# Side-chain requirements of a minibinder against HI_0357

## The target and its site

The target was HI_0357, a putative thiamine biosynthesis protein from *Haemophilus influenzae*. Its site combined helices and loops, with aromatic and aliphatic surfaces lying among acidic side chains.

Target sequence: MKTIIRYFSFVMGLMLTLPSFAKEKISIMLDWYVNPDHAAIIVAQQKGFFEKNNLEVEIIEPADPALPPKLAAAEKVDLAVSYQPQLYQQVAEGLPLVRVGSLISNPLNSVVVLKKSNLKSLADLKGKKVGYSVSGFEDGLLDTMLHSIGLSNKDVELVNVNWSLSPSLLTGQVDAVIGAFRNFELNQLALEKQEGIAFFPEQYGVPAYDELILVANKNSVTDKKTSAFLTALEQATSYLQAHPNEAWQAFVSYKPNELNTPLNQLAWKDTLPFLANKPRQLDAKRYQQMAEFMQQKGLIPKALALKEYAVEIE

Starting sequence of the 65-residue minibinder: MTPEEALESAKKIVEEGKYTYDTQIYMIRAQIKRIDKAGDKYPELRKEAVRVLERVRRKLAKSLQ

Predicted complex (target, then binder):
């Protein structure tokens, strides 16, 4: 009787002492509506990589692309998707932000024209209307590209098209747009039976940069929760690169009526080469080079030290 | 452009049918963003614009079957 009771108590004690893994909750606000640029996050959700890393993730679409880093700085969300060039501006303005990882480790931004316009070089933009949406950065990006060929923004007419990038080209409201993503707007034009021609900033004097980054509040970011999130993204990215058709099905299953579209299907193929395969990796030289470039262009007042805006989470 | 004009533009995009459903969705999303720039003052206009968007999404989904 006593030996059986001790064995039963020991087994009950072992069952009661088994680790109870309460999932860590984390919120992430995206920069836009869900699209293939967010593939790592959505695949991590749909294939269970967040759950495997003991995370419960709330994925939030923003009302405005300018809001997510502000909400992360205000601790209204744990993580935000943002852009490497804007990080320097926001930290220089005193927002308590830190870059913790990347989703897209290459530029996607471009100047796009319609092929039928016969604008075959960046120099042909002289005297033309160029649409933009993000004041400060997109017009600064365009100005840098134009300077590389002996022109400037003074040689073009800037028009705020307020996120209507491809439509403003299709209607003839503008002759070119800056802020078009090479994996999206070209495919959107192709679906309208129009060929776009893209001019890439990194070929016209702009240092290479990460188009989509992850930012957090510098003072409240936790290494353990953030590391688990980044590990899940790495696992999801490895999966999707190895199994792109299966990963596409997982991606669209998140919101089938919204995501299963010809545009997203075309963009899926074009997006995979640009994904950050090691989301946590921090290329210190590239980040410092972009900071120096932005200071030289007057886009920030000083090139901040790396530790003021970035951390490599282990 | 006013929030009322943005909603009317979203409806006109669908009525004219000039572009593919993918492009119509993109254009209607831009109109919804214009309503959102006015803040939370126009919730009924926003709801109606979202209904227009969802109608086009359903048409696209049906066209792929």
């Amino acid at each position: 009787m006593k030996t059986i009771i001790r064995y039963f108590s020991f087994v009950m004690g072992l069952m009661l002492t088994l680790p109870s893994f309460a999932k860590e909750k984390i919120s992430i606000m995206l920069d836009w509506y869900v699209n293939p640029d967010h593939a790592a996050i959505i695949v991590a959700q749909q294939k269970g990589f967040f759950e495997k890393n003991n995370l419960e993730v709330e994925i939030i679409e923003p009302a405005d692309p300018a809001l997510p880093p502000k909400l992360a700085a205000a601790e209204k969300v744990d993580l935000a998707v943002s852009y490497q060039p804007q990080l320097y501006q926001q930290v220089a303005e005193g927002l308590p932000l830190v870059r913790v990882g990347s989703l897209i480790s290459n530029p996607l931004n471009s100047v796009v024209v319609l092929k039928k316009s016969n604008l075959k070089s960046l120099a042909d933009l002289k005297g033309k209307k160029v649409g933009y949406s993000v004041s400060g950065f997109e017009d600064g990006l365009l100005d840098t590209m134009l300077h590389s060929i002996g022109l400037s923004n003074k040689d073009v007419e800037l028009v705020n098209v307020n996120w209507s990038l491809s439509p403003s080209l299709l209607t003839g409201q503008v002759d070119a747009v800056i802020g078009a993503f090479r994996n999206f707007e070209l495919n959107q034009l192709a679906l309208e039976k129009q060929e776009g021609i893209a001019f890439f900033p990194e070929q016209y004097g702009v240092p290479a940069y990460d188009e989509l980054i992850l930012v957090a509040n510098k003072n409240s970011v936790t290494d353990k929760k953030t590391s688990a999130f980044l590990t899940a993204l790495e696992q999801a990215t490895s999966y999707l690169q190895a199994h792109p058709n299966e990963a596409w099905q997982a991606f669209v299953s998140y919101k089938p009526n919204e995501l299963n579209t010809p545009l997203n299907q075309l963009a899926w193929k074009d997006t995979l080469p640009f994904l950050a395969n090691k989301p946590r990796q921090l290329d210190a030289k590239r980040y410092q080079q972009m900071a120096e470039f932005m200071q030289q262009k007057g886009l920030i007042p000083k090139a901040l030290a790396l530790k003021e805006y970035a951390v490599e989470i282990e | 452009m006013t929030p009322e004009e943005a909603l009317e533009s979203a409806k006109k995009i669908v009525e004219e049918g000039k572009y593919t459903y993918d492009t119509q969705i993109y254009m209607i999303r831009a109109q919804i963003k214009r309503i959102d720039k006015a803040g939370d003052k126009y919730p009924e206009l926003r709801k109606e614009a979202v209904r227009v968007l969802e109608r086009v999404r359903r048409k696209l989904a049906k066209s792929l079957q």

Binder helix 2 ran across the site, from target L191 and E192, past P167, to W32 and Y33. The preceding binder loop lay against target L170 and E192, while helix 3 met target E258, T261 and P262. All structures and binding outcomes were computed, and none was confirmed by experiment. Each variant was made from, and compared with, the best design so far, termed the incumbent.

## The binder loop and adjoining helix

For this binder, Y19→W/Y26→W was predicted to be binding-neutral, and the incumbent stayed. In the loop, W19 kept the tyrosine's contacts with target L170 and E192 and added T171. On helix 2, W26 still touched target Q188, but exchanged P167 for L263 and lost the hydrogen bond to E185. Binder R34 also lost its bond to target S164. Gains may have offset losses, although the mutations were not tested separately.

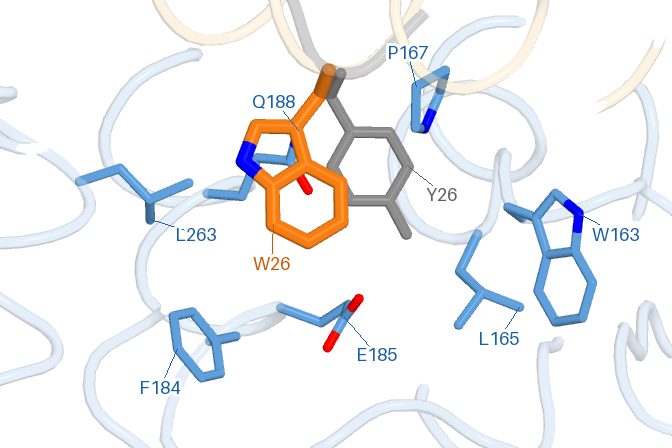
Binder Y26→W, with the old side chain in gray, the new one in orange, and target residues including P167, E185, Q188 and L263 in blue. Here and below, any dashes link polar atoms that lie close in one sampled model; the discussion ignores those that don't recur across predictions.

With T20→V in place, predicted binding fell sharply, and the variant was discarded. Binder T20 had rested against target E192, hydrogen-bonding to it through both backbone and side chain. The variant could not be placed reliably on the target, so its contacts were unknown. Valine resembles threonine in shape but has a methyl in place of the hydroxyl, which suggested that the target carboxylate needed a polar partner.

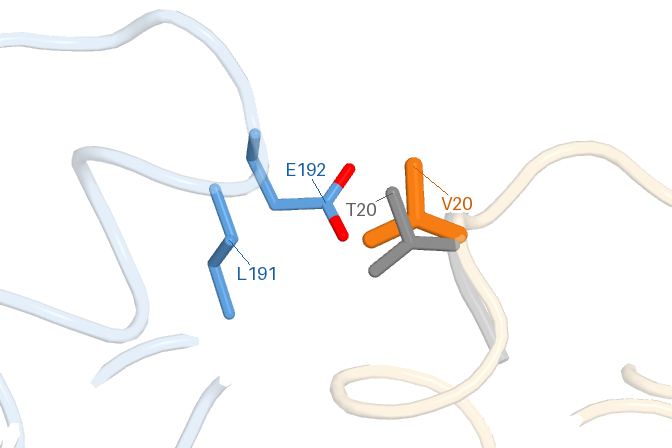
Binder T20→V, overlaid on the earlier design's pose, beside target L191 and E192.

## Binder helix 1

Owing to A6→S, the modelled complex strengthened, and this variant became the incumbent. Neither alanine nor serine made a persistent contact with the target, so the contacts did not explain the gain. An indirect effect on the arrangement of the binder's helices was possible.

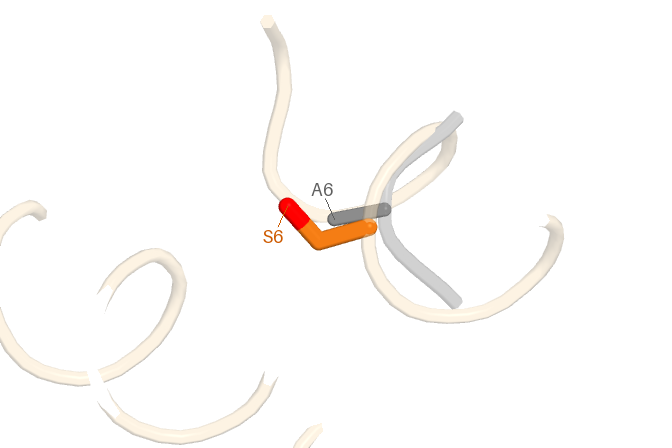
Binder A6→S, with no target residue near enough to be drawn.

## Helices 2 and 3 against the target loops

For this binder, R34→Y made no appreciable difference to predicted binding and was not retained. On helix 2, R34 had lain against target N162 and hydrogen-bonded to S164 and the backbone of V161. Tyrosine kept only the N162 contact. The hydrogen bonds therefore seemed dispensable when a sizeable side chain still covered that residue.

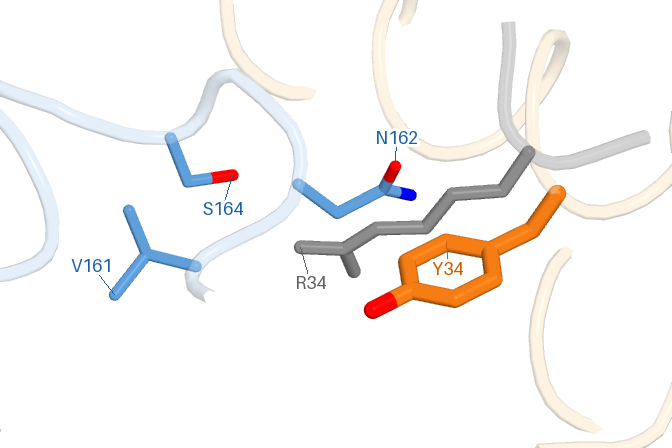
Binder R34→Y beside target V161, N162 and S164.

With R29→K/V56→I in place, computed binding rose, and both mutations were carried forward. On helix 2, K29 remained against the ring of target Y33, although the backbone hydrogen bond to that residue disappeared, as did the bond from binder R34 to target V161. Position 56, on helix 3, had no lasting target contact before or after. The contacts offered no clear reason for the gain, and neither mutation could be credited alone.

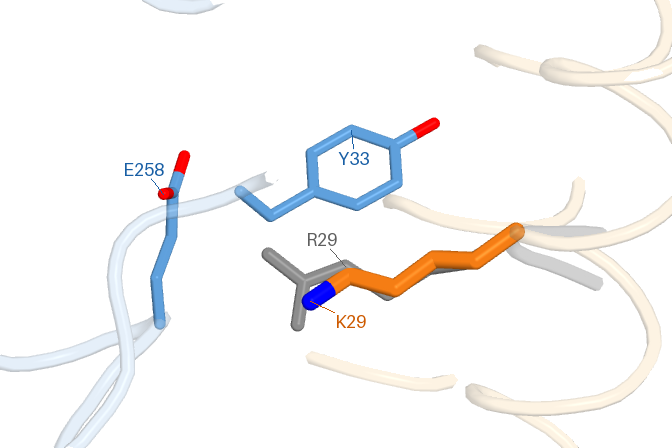
Binder R29→K with target Y33 and E258.

Owing to K33→Q/R57→K, the predicted complex weakened greatly, and the pair was rejected. On helix 2, Q33 kept the contact with target W32 but traded W163 for P65. On helix 3, K57 preserved the salt bridge to target E258 without arginine's close packing, and binder K29 also paired with E258. Binder A30 lost target W163, while binder Y26 lost its S164 contact and its hydrogen bond to E185. Looser packing at either W163 or E258 could have contributed, but this variant could not distinguish them.

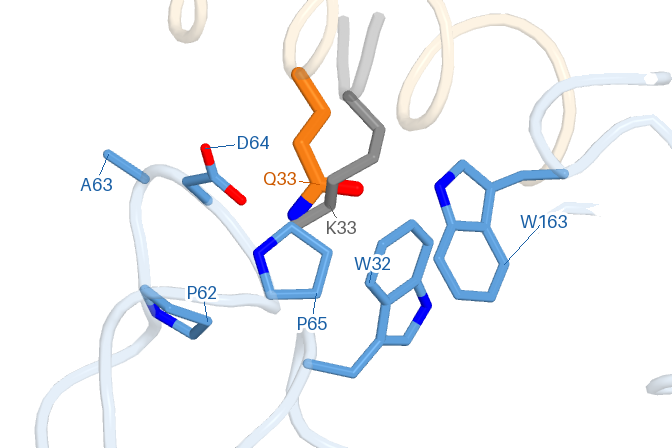
Binder K33→Q among target residues including W32, P65 and W163.

## The ends of helix 2 and the neighbouring loop

For this binder, D22→E/K37→H was predicted to hinder binding, so the incumbent stood. Binder E22 retained the contacts with target L191 and L263, including the hydrogen bond to the L263 backbone, and bonded to Q188 through its own backbone. However, both it and binder L60 lost contact with target P262. At the helix's other end, H37 settled against target W163, whereas lysine had only grazed D64 and W163. The longer acid may have disturbed packing around P262, although the histidine's effect was not separated.

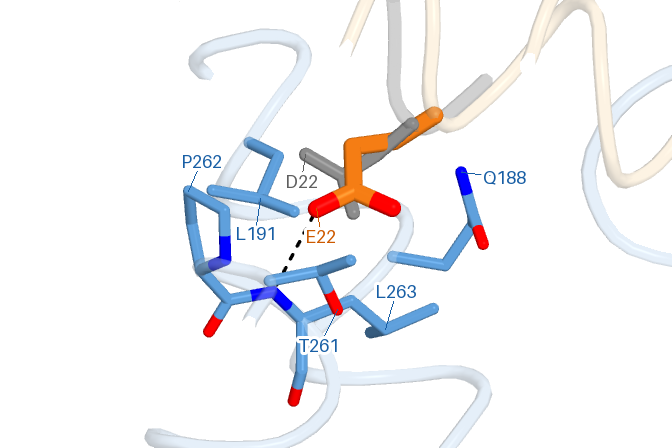
Binder D22→E with target Q188, L191, T261, P262 and L263.

With T20→H in place, modelled binding fell, and threonine was kept. Binder H20 maintained the backbone hydrogen bond to target E192 but lost the side-chain bond, lying instead against L191 and P262. Binder D22 gave up target P262 and gained a hydrogen bond to T261. Together with the valine result, this suggested that a small hydroxyl-bearing residue suited E192 better than either a nonpolar mimic or a larger polar ring.

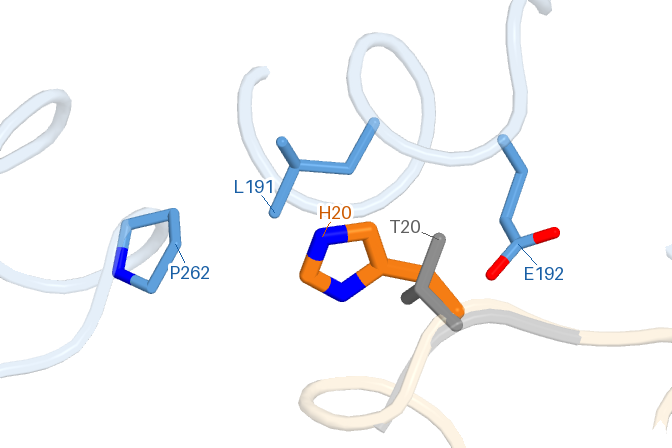
Binder T20→H beside target L191, E192 and P262.

## Helix 3 and the centre of the site

Owing to R57→K, the computed complex weakened markedly, and the mutation was dropped. Lysine again formed the salt bridge to target E258 but lost the packing against it. New links from binder K29 to target E258 and from binder R34 to the target V161 backbone did not compensate. Charge alone thus appeared insufficient, perhaps because arginine's longer reach and flat guanidinium group fitted the glutamate more closely. This mutation could have accounted for the loss with K33→Q/R57→K, leaving the effect of K33→Q unresolved.

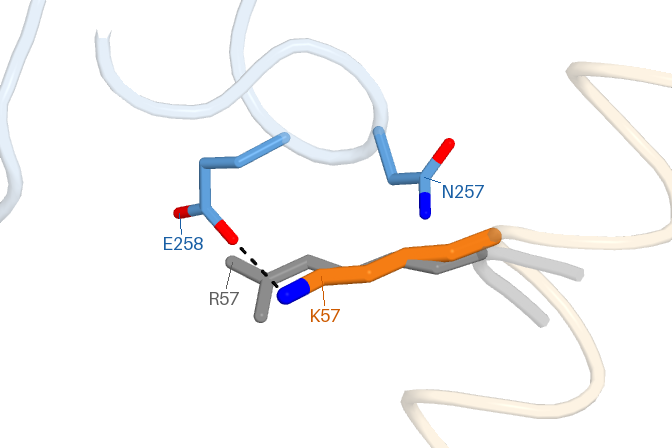
Binder R57→K next to target N257 and E258.

For this binder, Y26→M/L64→Y was expected to hinder binding severely and was not adopted. Binder Y26 had touched target S164, P167, E185 and Q188, with hydrogen bonds to E185 and the W163 backbone. Methionine reached only Q188. On helix 3, Y64 kept target P262 and added N260, T261 and a hydrogen bond to Q265. Binder Y19 gained target T171, and binder D22 lost P262. Removal of the central ring was a plausible cause, since tryptophan had been tolerated there, but neither mutation was isolated.

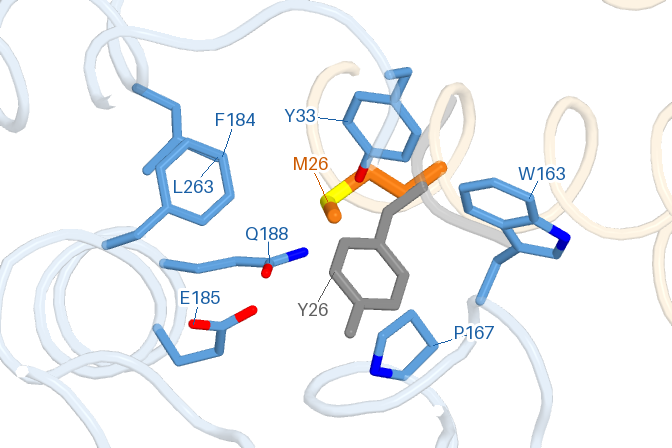
Binder Y26→M among target residues including W163, P167, E185 and Q188.

## Helix 2 along target A63–P65 and N162–P167

With D36→S in place, predicted binding rose, and the variant became the incumbent. Binder D36 had simply rested on target A63, whereas serine hydrogen-bonded to the A63 backbone and lay against D64 and P65. Binder L53 also gained contact with target Y33. Replacing a carboxylate near the acidic D64 with a small neutral donor probably eased repulsion and allowed a closer fit.

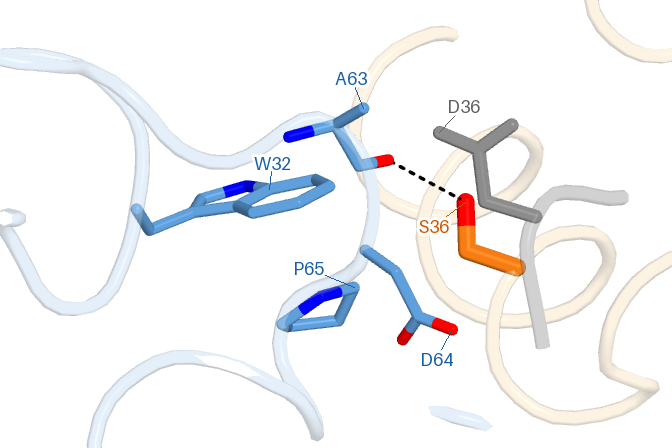
Binder D36→S with target W32, A63, D64 and P65.

Owing to R34→A, the modelled complex weakened substantially, and arginine stayed. Alanine only brushed target N162 and W163, where arginine had packed against N162. Binder Y26 lost its contact with target S164 and its bond to the W163 backbone, and binder L53 lost target Y33. New contacts from binder M1, K29 and E54 to target N162, W32 and Y33, respectively, did not make up the difference. Given the tolerance of tyrosine, bulk at position 34 seemed to help seat the helix.

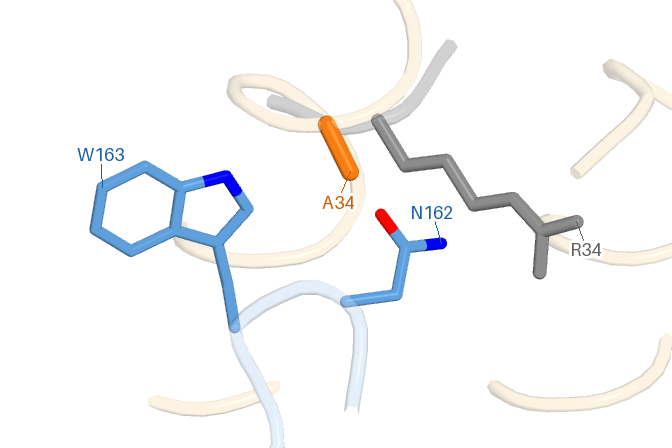
Binder R34→A beside target N162 and W163.

For this binder, R34→M was computed to be binding-neutral, leaving the incumbent unchanged. Methionine lay against target N162 as arginine had. That arginine, tyrosine and methionine all served, while alanine did not, implied that reaching this surface mattered more than charge.

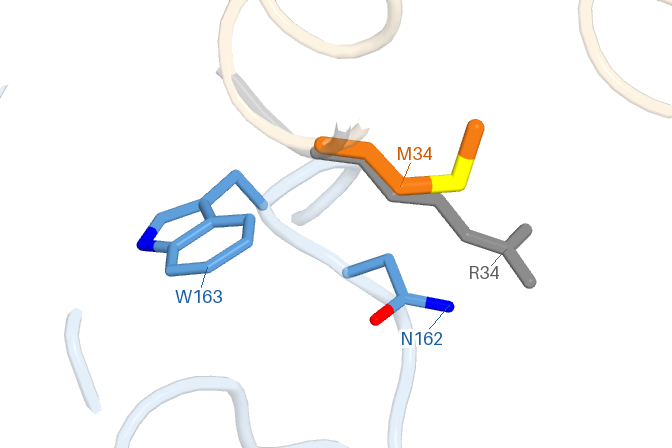
Binder R34→M with target N162 and W163.

With M27→I in place, predicted binding stayed level, and the mutation was not carried forward. Both side chains rested on target P167, and binder Y26 gained a hydrogen bond to the target L165 backbone without evident benefit. The proline ring appeared to accept either a flexible or a branched nonpolar partner.

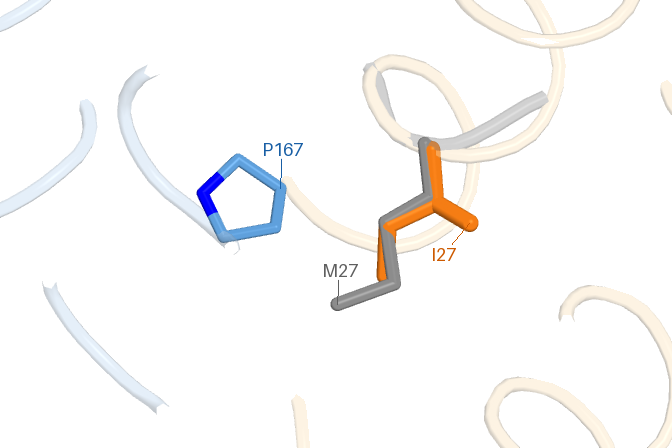
Binder M27→I beside target P167.

## The interface as a whole

The best design carried A6→S/R29→K/D36→S/V56→I. It was predicted to bind far better than the starting design, and its interface was modelled with confidence.

Final sequence: MTPEESLESAKKIVEEGKYTYDTQIYMIKAQIKRISKAGDKYPELRKEAVRVLERIRRKLAKSLQ

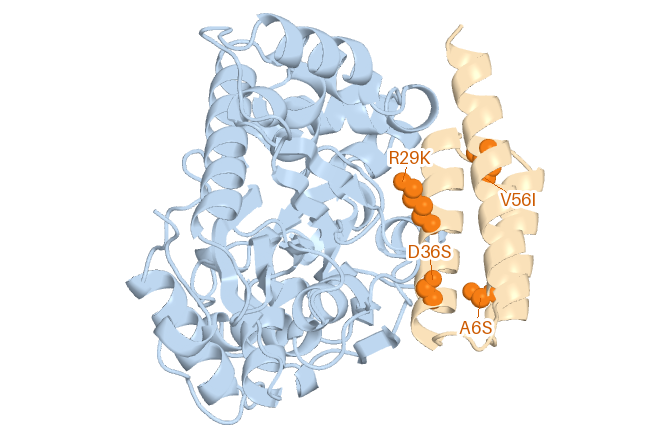
The whole final complex, with the target in pale blue, the binder in pale orange, and side chains that differ from the start as orange spheres.

The predictions favored a binder with threonine at position 20 to hydrogen-bond with target E192, and arginine at 57 to supply both packing and charge at target E258. Along helix 2, they favored a small neutral donor, serine, at 36 beside target A63 and D64, and a side chain at 34 large enough to reach target N162. Methionine or isoleucine served at 27 against target P167. An aromatic residue at 26 also appeared preferable, although that evidence came from paired mutations. Binder S6 and the K29/I56 pair were favored for reasons the contacts did not reveal.

The predictions argued against valine or histidine at binder position 20, alanine at 34 and lysine at 57, and against the combinations D22→E/K37→H and Y26→M/L64→Y. At target E192 and E258 in particular, they favored matching both the shape and the polar chemistry of the side chain, since preserving only one was not enough.